# Designing a nanobody against a Fusobacterium HEAT repeat protein

The target is a HEAT repeat domain-containing protein from Fusobacterium.

Target sequence: MIVGGEFYLKNSNFNEILCKLSKDKNHYQHENIALIFENLHSPKLINCVYNLAVMELDYTKEDEFFNIARKCTYALGYTNTPKAKEKLELLAKNENELIREYAIKQLNRHDFTDKDVEEQD

Starting nanobody, numbered sequentially: EVQLVESGGGVVQPGGSLRLSCAASGFLLSSVVVYWYRQAAGIERELIAAIMISGFTIYVDSVKGRFTISRDNSENTMYLQMNSLRAEDTGLYYCARSNSYDYSSRSRDRNIWGQGTLVTVSS

Predicted complex (target, then binder):
């Protein structure tokens, strides 16, 4: 019996659902999603995490500390792959000083030696 | 001591129902993200549901509409109500909490796990 074959093709995995929710601006859960990204730190989620870190959301305009971006930098750091490092290097050049500082902190905390995988889009 | 203890597993027929409990000690369930995972034989643990600090819930498609997380903050217990059970729901069910606030640890396993409770769906 092939347990992972056709039987699993219909299942939407949790990563797919998180990525879809992270791109959808029509809710107020983005910081909670960033917290889950941090906890999972899946190498399949690197693009979704990066895109959330730089996303402009009207309801977060008053967040002086950029908490979503901060959590995303921790998620990328814990992912610890070369592609996660590349995204942190992009964030380290962000126009916002706090986002740069958050990214640089993670670049200094990790060695980025884990193996990249095929990403969830 | 921080602990999670699952209970409520058992043997049921297809179409049946079970309610699993996840009792927490040493912390408040309302202060962290809490997860339900399941593990079928020979397969890695699968994240199937989460309840956020805000109370917002997320489910994988295979359980959405059949499983419901609830949280009783006065009893510091989370529940998983499982309805319309199917053979593929058979497995060991774990609750887990995030440990996203411990940034001093080198460990990348960001979860604290319960022991698991077994659900068997068979005729």
């Amino acid at each position: 019996m092939i347990v992972g074959g056709e039987f699993y093709l219909k299942n939407s995995n949790f990563n797919e659902i998180l990525c879809k929710l992270s791109k959808d601006k029509n809710h107020y859960q983005h910081e909670n999603i960033a917290l889950i990204f941090e906890n999972l730190h899946s190498p399949k989620l690197i693009n979704c995490v990066y895109n959330l870190a730089v996303m402009e959301l009207d309801y977060t305009k008053e967040d002086e500390f950029f908490n979503i971006a901060r959590k995303c930098t921790y998620a990328l750091g814990y992912t610890n792959t070369p592609k996660a490092k590349e995204k942190l290097e992009l964030l380290a050049k962000n126009e916002n000083e706090l986002i740069r500082e958050y990214a640089i902190k993670q670049l200094n905390r990790h060695d980025f030696t884990d193996k990249d995988v095929e990403e969830q889009d | 001591e921080v602990q999670l203890v699952e209970s409520g597993g058992g043997v049921v027929q297809p179409g049946g129902s079970l309610r699993l409990s996840c009792a927490a000690s040493g912390f408040l369930l309302s202060s962290v993200v809490v997860y339900w995972y399941r593990q079928a034989a020979g397969i890695e643990r699968e994240l199937i549901a989460a309840i956020m600090i805000s109370g917002f819930t997320i489910y994988v498609d295979s359980v959405k509409g059949r499983f419901t997380i609830s949280r009783d903050n006065s009893e510091n217990t989370m529940y998983l109500q499982m309805n319309s059970l199917r053979a593929e729901d058979t497995g060991l069910y774990y609750c887990a909490r995030s440990n996203s606030y411990d940034y001093s640890s080198r460990s990348r396993d960001r979860n604290i796990w319960g022991q698991g409770t077994l659900v068997t769906v068979s005729s």

All structures and binding changes described here are computed predictions, not experimental observations.

## 1. F56W+I58L+S100P+Y103S

Problem: In the binder's CDR2, F56 rests on target Q29, and I58 on target F14 and L21. In CDR3, S100 grazes the target, while Y103 hydrogen-bonds to target E38 and, through backbone, R109. What does F56W+I58L+S100P+Y103S do?

Solution: The variant is predicted to bind far worse than the start, which remains the running best. No reliable binding pose emerges, and no single swap can be blamed.

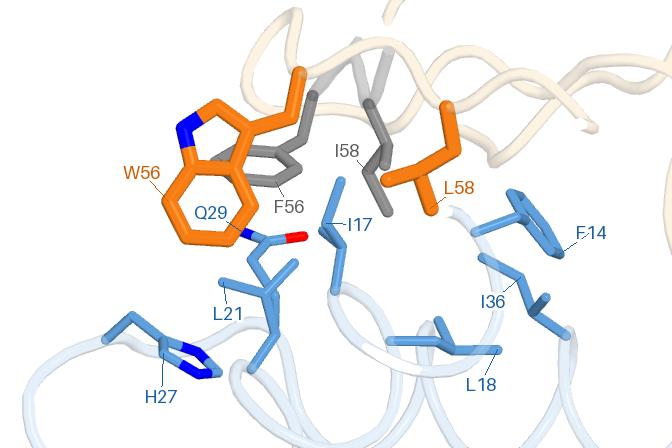
I58L and F56W near target F14, L21 and Q29, with old side chains gray, new ones orange and target residues blue. Dashes in these pictures mark polar contacts in a single prediction; the text goes by what most predictions agree on, which may be fewer bonds.

## 2. R110M

Problem: CDR3 residue R110 lies against target N39 and Y78. Can methionine, also long but uncharged, stand in?

Solution: R110M is computed to be strongly unfavorable, and the binder cannot be placed with confidence. A hydrophobic side chain may suit this position poorly.

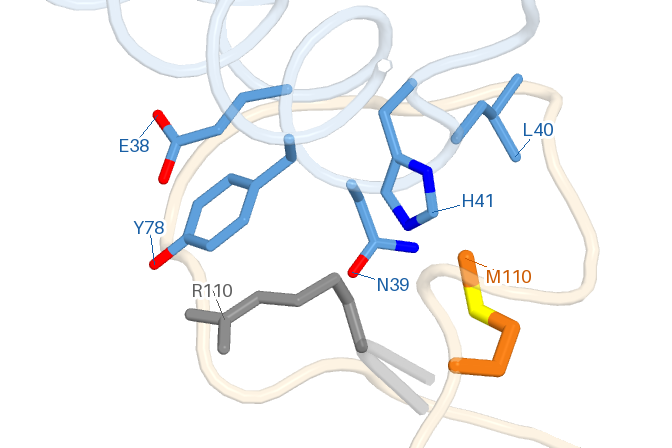
R110M laid onto the earlier pose, near target E38, N39 and Y78.

## 3. V33I

Problem: V33 in CDR1 sits against L35 and I36 on a target helix. What does the extra carbon of V33I do?

Solution: The swap is predicted to be beneficial and enters the running best. I33 keeps both contacts and also reaches target N32, probably filling space beside the hydrophobic pair.

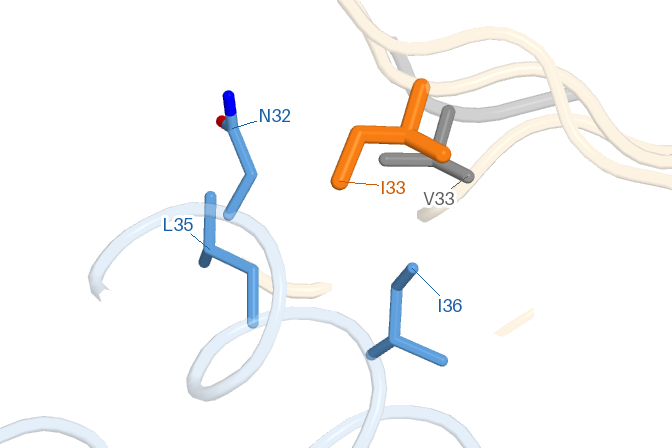
V33I beside target N32, L35 and I36.

## 4. Y103S

Problem: Binder Y103 leans on target E38 and Y74 and makes a backbone hydrogen bond to target R109. What happens when Y103S keeps a hydroxyl but removes the ring?

Solution: This variant is predicted to bind worse and is dropped. S103 only brushes target R109, and binder R110 stops packing against target N39. Serine seems too short to replace the ring's contacts.

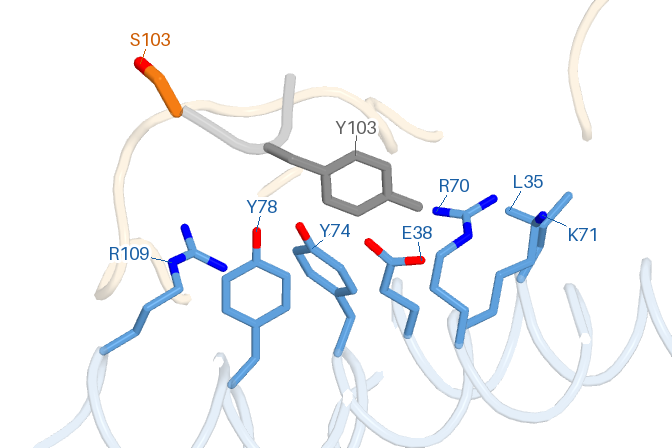
Y103S with target E38, Y74 and R109.

## 5. F56W+Y103V+R106P+R108D

Problem: Binder F56 contacts target Q29, and binder Y103 meets target E38, Y74 and R109. Further along CDR3, R106 skims the surface, while R108 contacts target H41 and forms a salt bridge with target D114. How does F56W+Y103V+R106P+R108D fare?

Solution: It is predicted to be strongly deleterious and is discarded. The pose shifts, and although W56 reaches target Q29, N32 and I33, none of the new CDR3 residues holds a contact. Losing the tyrosine and reversing a charge near target D114 may both contribute.

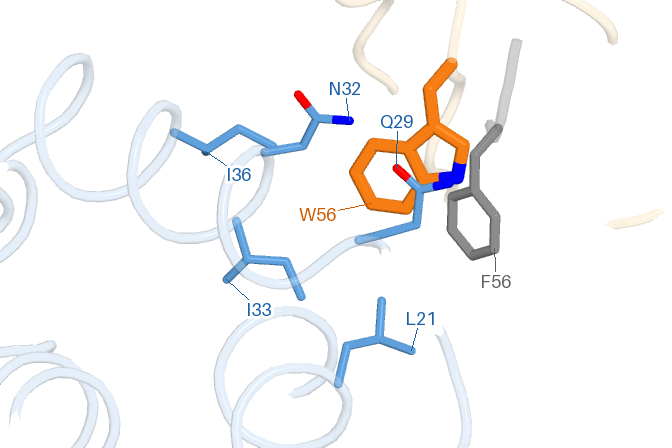
F56W with target Q29, N32 and I33.

## 6. F56W

Problem: Binder F56 rests on target Q29. What does the larger ring of F56W do alone?

Solution: It is predicted to be neutral, so the running best keeps F56. W56 still packs only against target Q29, though binder M52 gains target I36. The other swaps, alone or in combination with this one, therefore probably explain variants 1 and 5.

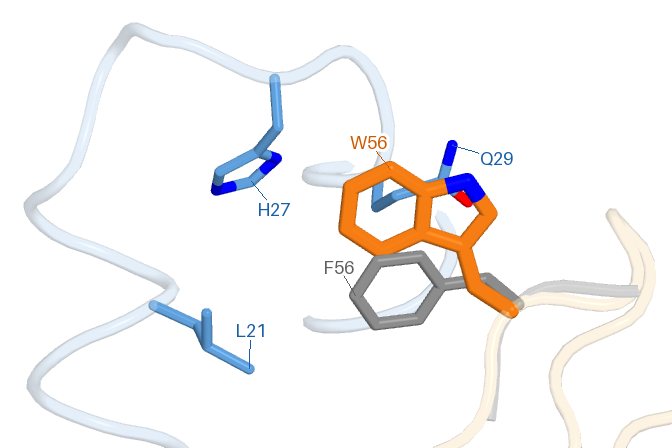
F56W near target L21, H27 and Q29.

## 7. R110Y

Problem: In the running best, R110 forms a salt bridge with target E38, makes a backbone hydrogen bond to target N39, and lies against target N39 and Y78. Does the aromatic ring of R110Y suit this spot?

Solution: The variant is predicted to bind far worse and is set aside. Y110 finds no lasting contact. As with methionine, a bulky, largely nonpolar group seems ill-suited here.

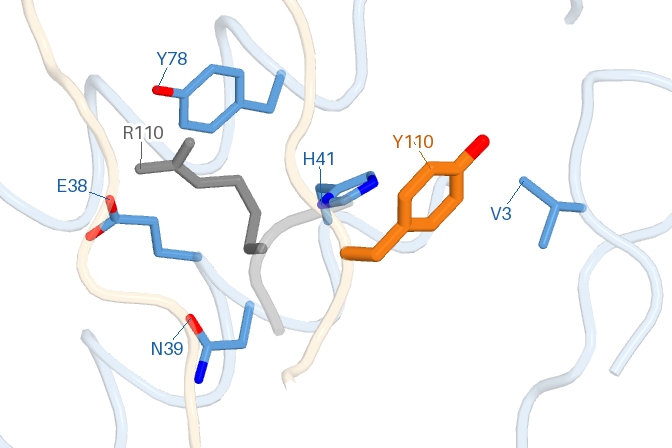
R110Y near target E38, N39 and Y78.

## 8. R110N

Problem: R110N replaces the same binder arginine, which touches target E38, N39 and Y78, with a short neutral amide. What follows?

Solution: The swap is computed to be favorable and is carried forward. The contacts do not explain why: N110 holds no steady contact, and binder I33 loses target N32. The salt bridge appears dispensable, and polarity may matter more than charge here.

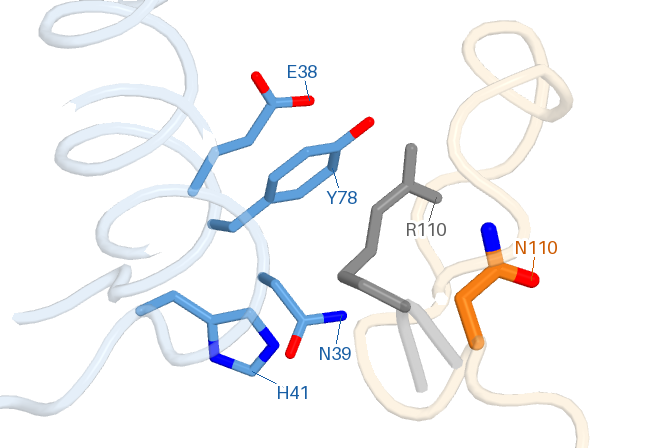
R110N near target E38, N39 and Y78.

## 9. M52V+F56W+R106P+N110R

Problem: In CDR2, M52 touches target Q29 and N32, and F56 touches target L21 and Q29. In CDR3, R106 grazes target R109, and N110 has no steady partner. What comes of M52V+F56W+R106P+N110R?

Solution: The variant is predicted to bind better and becomes the running best. V52 packs against target N32 and I36, and W56 spans target L21, Q29, N32 and I33. Neither P106 nor the restored R110 holds a contact, and hydrogen bonds to target Q29 and E38 are lost. Broader CDR2 packing plausibly outweighs those losses, but no swap can be credited alone.

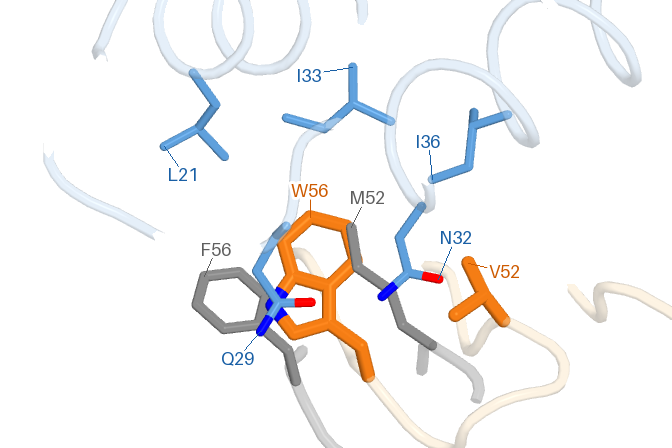
F56W and M52V with target L21, Q29, N32, I33 and I36.

## 10. I53T+S54N+S100D+Y103V

Problem: Binder I53 and Y103 lightly touch target L35 and Y78, respectively, while binder S54 and S100 hydrogen-bond to target N32 and N39. How does I53T+S54N+S100D+Y103V compare?

Solution: It is computed to be highly unfavorable and is not kept. In a shifted pose, N54 bonds to target Q29, T53 and D100 have no stable partners, and V103 only skims the surface. Binder I33, Y35 and A50 each lose a packing contact, suggesting that the disturbance spreads across the interface.

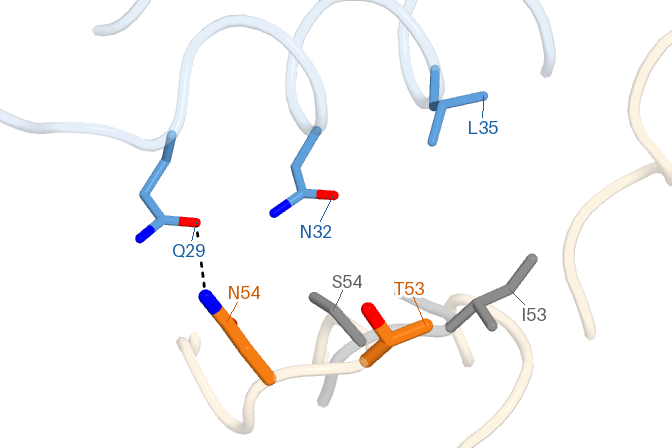
S54N and I53T with target Q29, N32 and L35.

## 11. A50N+S98H+Y103W

Problem: A50 in CDR2 sits against target F14, while S98 and Y103 in CDR3 brush target N39 and Y78. What happens when A50N+S98H+Y103W enlarges all three?

Solution: The combination is predicted to be severely deleterious, leaving the running best unchanged. No dependable pose is found. Crowding, or a polar amide against target F14, could be responsible.

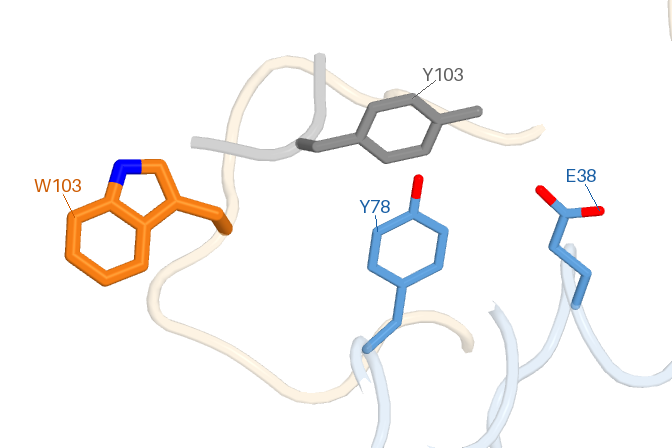
Y103W laid onto the earlier pose, near target E38 and Y78.

## 12. I53P+S54N+Y101G

Problem: Binder I53 grazes target L35, binder S54 hydrogen-bonds to target N32, and Y101 in CDR3 just reaches target N39. What does I53P+S54N+Y101G do by stiffening one loop and loosening another?

Solution: It is predicted to be beneficial, and all three swaps are kept. P53 settles against target L35, N54 preserves the bond to target N32, and G101 makes no steady contact. Proline may hold CDR2 in a helpful shape, though its effect is not isolated.

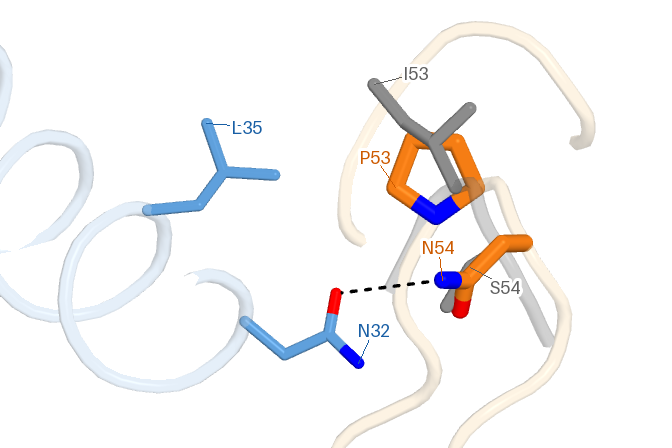
S54N and I53P beside target N32 and L35.

## 13. Y35F+Y59W+S98R+S100E

Problem: Y35 in CDR1 hydrogen-bonds to target N39 and packs against it and target L40. Binder Y59 skims target I17, and binder S98 and S100 skim target N39. What is the effect of Y35F+Y59W+S98R+S100E?

Solution: The variant is predicted to bind far worse and is dropped. R98 gains a salt bridge with target E38, but F35 lacks the hydroxyl to bond with target N39, and W59 and E100 make little or no contact. The pose shifts, and binder L47 and A50 lose target F14. The new charge pair apparently cannot offset these losses.

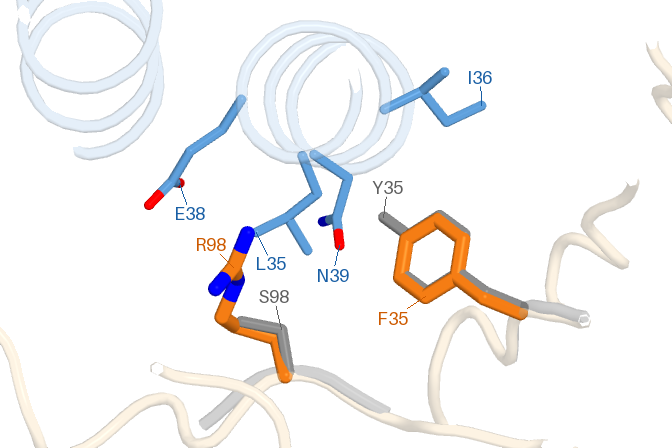
Y35F and S98R near target L35, I36, E38 and N39, with the old binder laid onto the new pose.

## 14. D109G

Problem: D109 in CDR3 has no lasting target contact. Does removing its charged side chain with D109G matter?

Solution: The swap is predicted to be neutral and is not retained. G109 is equally unengaged, so this side chain probably contributes little.

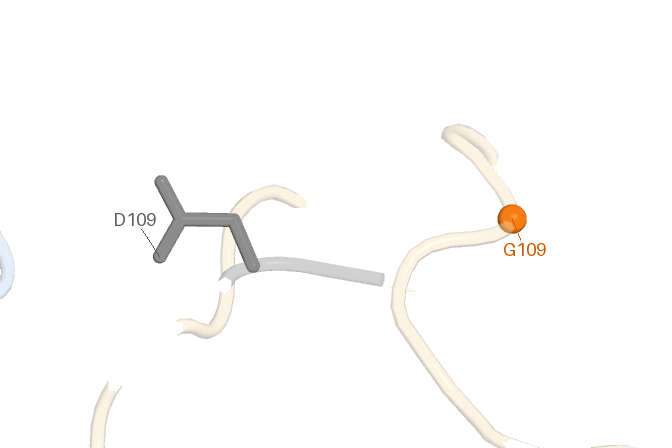
D109G with the old binder laid onto the new pose and no target residue close enough to draw.

## 15. S100N

Problem: Binder S100 now lightly touches target N39, H41 and Y78. What does the longer polar side chain of S100N change?

Solution: The predicted effect is neutral, and S100 stays. N100 merely brushes target N39, apparently finding no hydrogen bond for its amide.

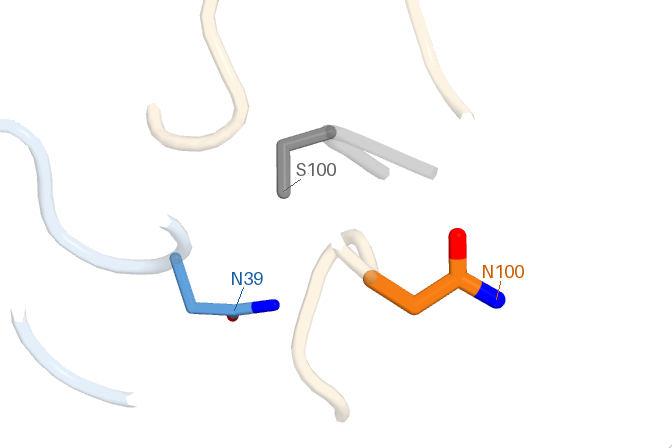
S100N near target N39, with the old binder laid onto the new pose.

## 16. V52S

Problem: Binder V52 lies against target N32 and I36. With one polar and one nonpolar neighbor, how does V52S fare?

Solution: It is computed to be strongly unfavorable, so V52 stays. S52 scarcely reaches target N32, the pose shifts, and binder I33, Y35 and A50 lose contacts. Nonpolar bulk here, from valine or the earlier methionine, probably helps seat the binder.

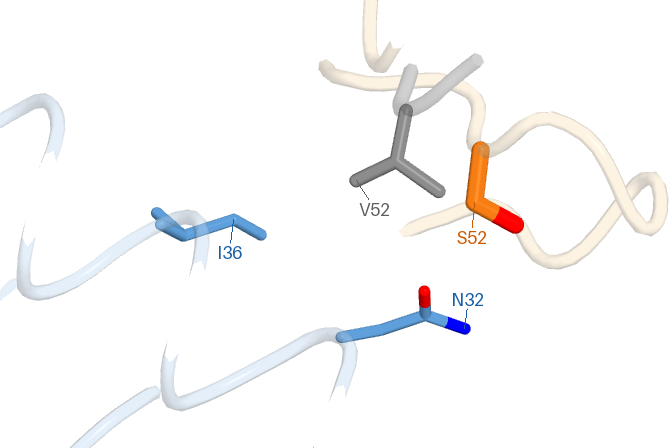
V52S beside target N32 and I36.

## 17. I58L

Problem: Binder I58 covers target F14, I17 and L21. Does moving its branch point with I58L matter?

Solution: The swap is predicted to be neutral, and I58 remains. L58 keeps target F14 and I17 and trades target L21 for L18, suggesting that this hydrophobic patch accepts either shape.

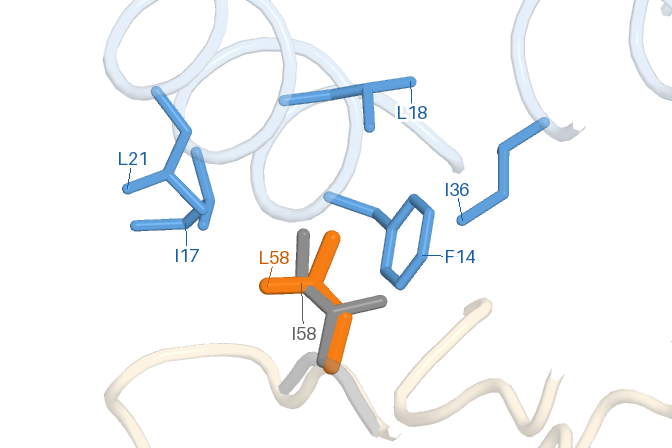
I58L with target F14, I17, L18 and L21.

## 18. W56Y

Problem: Binder W56 spreads over target L21, Q29, N32 and I33. Can another aromatic, through W56Y, do the same job?

Solution: The variant is predicted to bind far worse and is discarded. Without a trustworthy pose, the cause is uncertain. Phenylalanine matched tryptophan earlier, so the hydroxyl may be unwelcome, or the larger ring may matter more now that binder residue 52 is smaller.

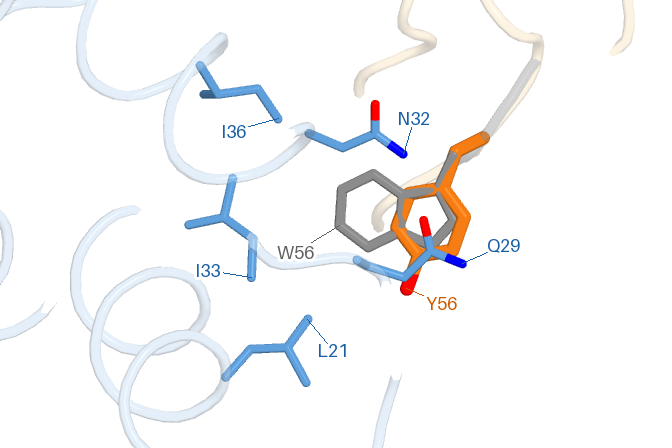
W56Y laid onto the earlier pose, near target L21, Q29, N32 and I33.

## What this target wants from a binder

The overall best is variant 12, which carries V33I+M52V+I53P+S54N+F56W+Y101G+R106P. It is predicted to bind far better than the start, with a confidently modelled interface.

Final sequence: EVQLVESGGGVVQPGGSLRLSCAASGFLLSSVIVYWYRQAAGIERELIAAIVPNGWTIYVDSVKGRFTISRDNSENTMYLQMNSLRAEDTGLYYCARSNSGDYSSPSRDRNIWGQGTLVTVSS

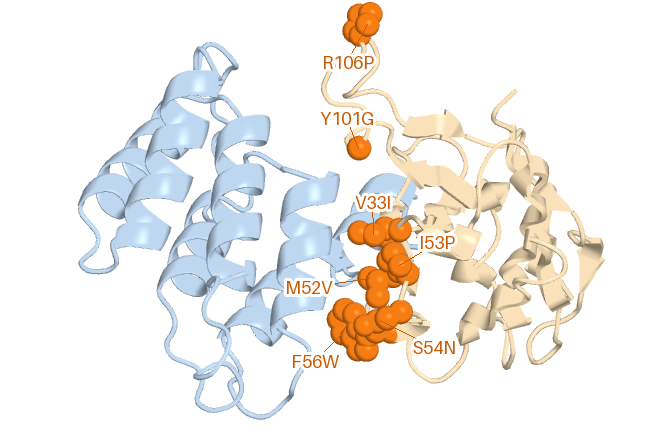
The final complex, with the target pale blue, the binder pale orange and side chains that differ from the start as orange spheres.

The predictions favor nonpolar packing against the target's helices, mostly from CDR1, CDR2 and nearby framework. Binder I33, V52 and P53 cover target L35 and I36, while binder W56 spans target L21, Q29, N32 and I33. Binder L47, A50, I58 and V60 surround target F14, and leucine serves about as well at position 58.

Hydrogen bonds complete the site: binder Y35 to target N39, binder N54 to target N32, and binder Y103 to target E38. Binder position 110 favors polar arginine or asparagine, even without a steady contact.

The predictions argue against serine at binder position 52 or 103, tyrosine at 56, and methionine or tyrosine at 110. They also disfavor combinations that pull the binder off target F14, even when a new salt bridge forms.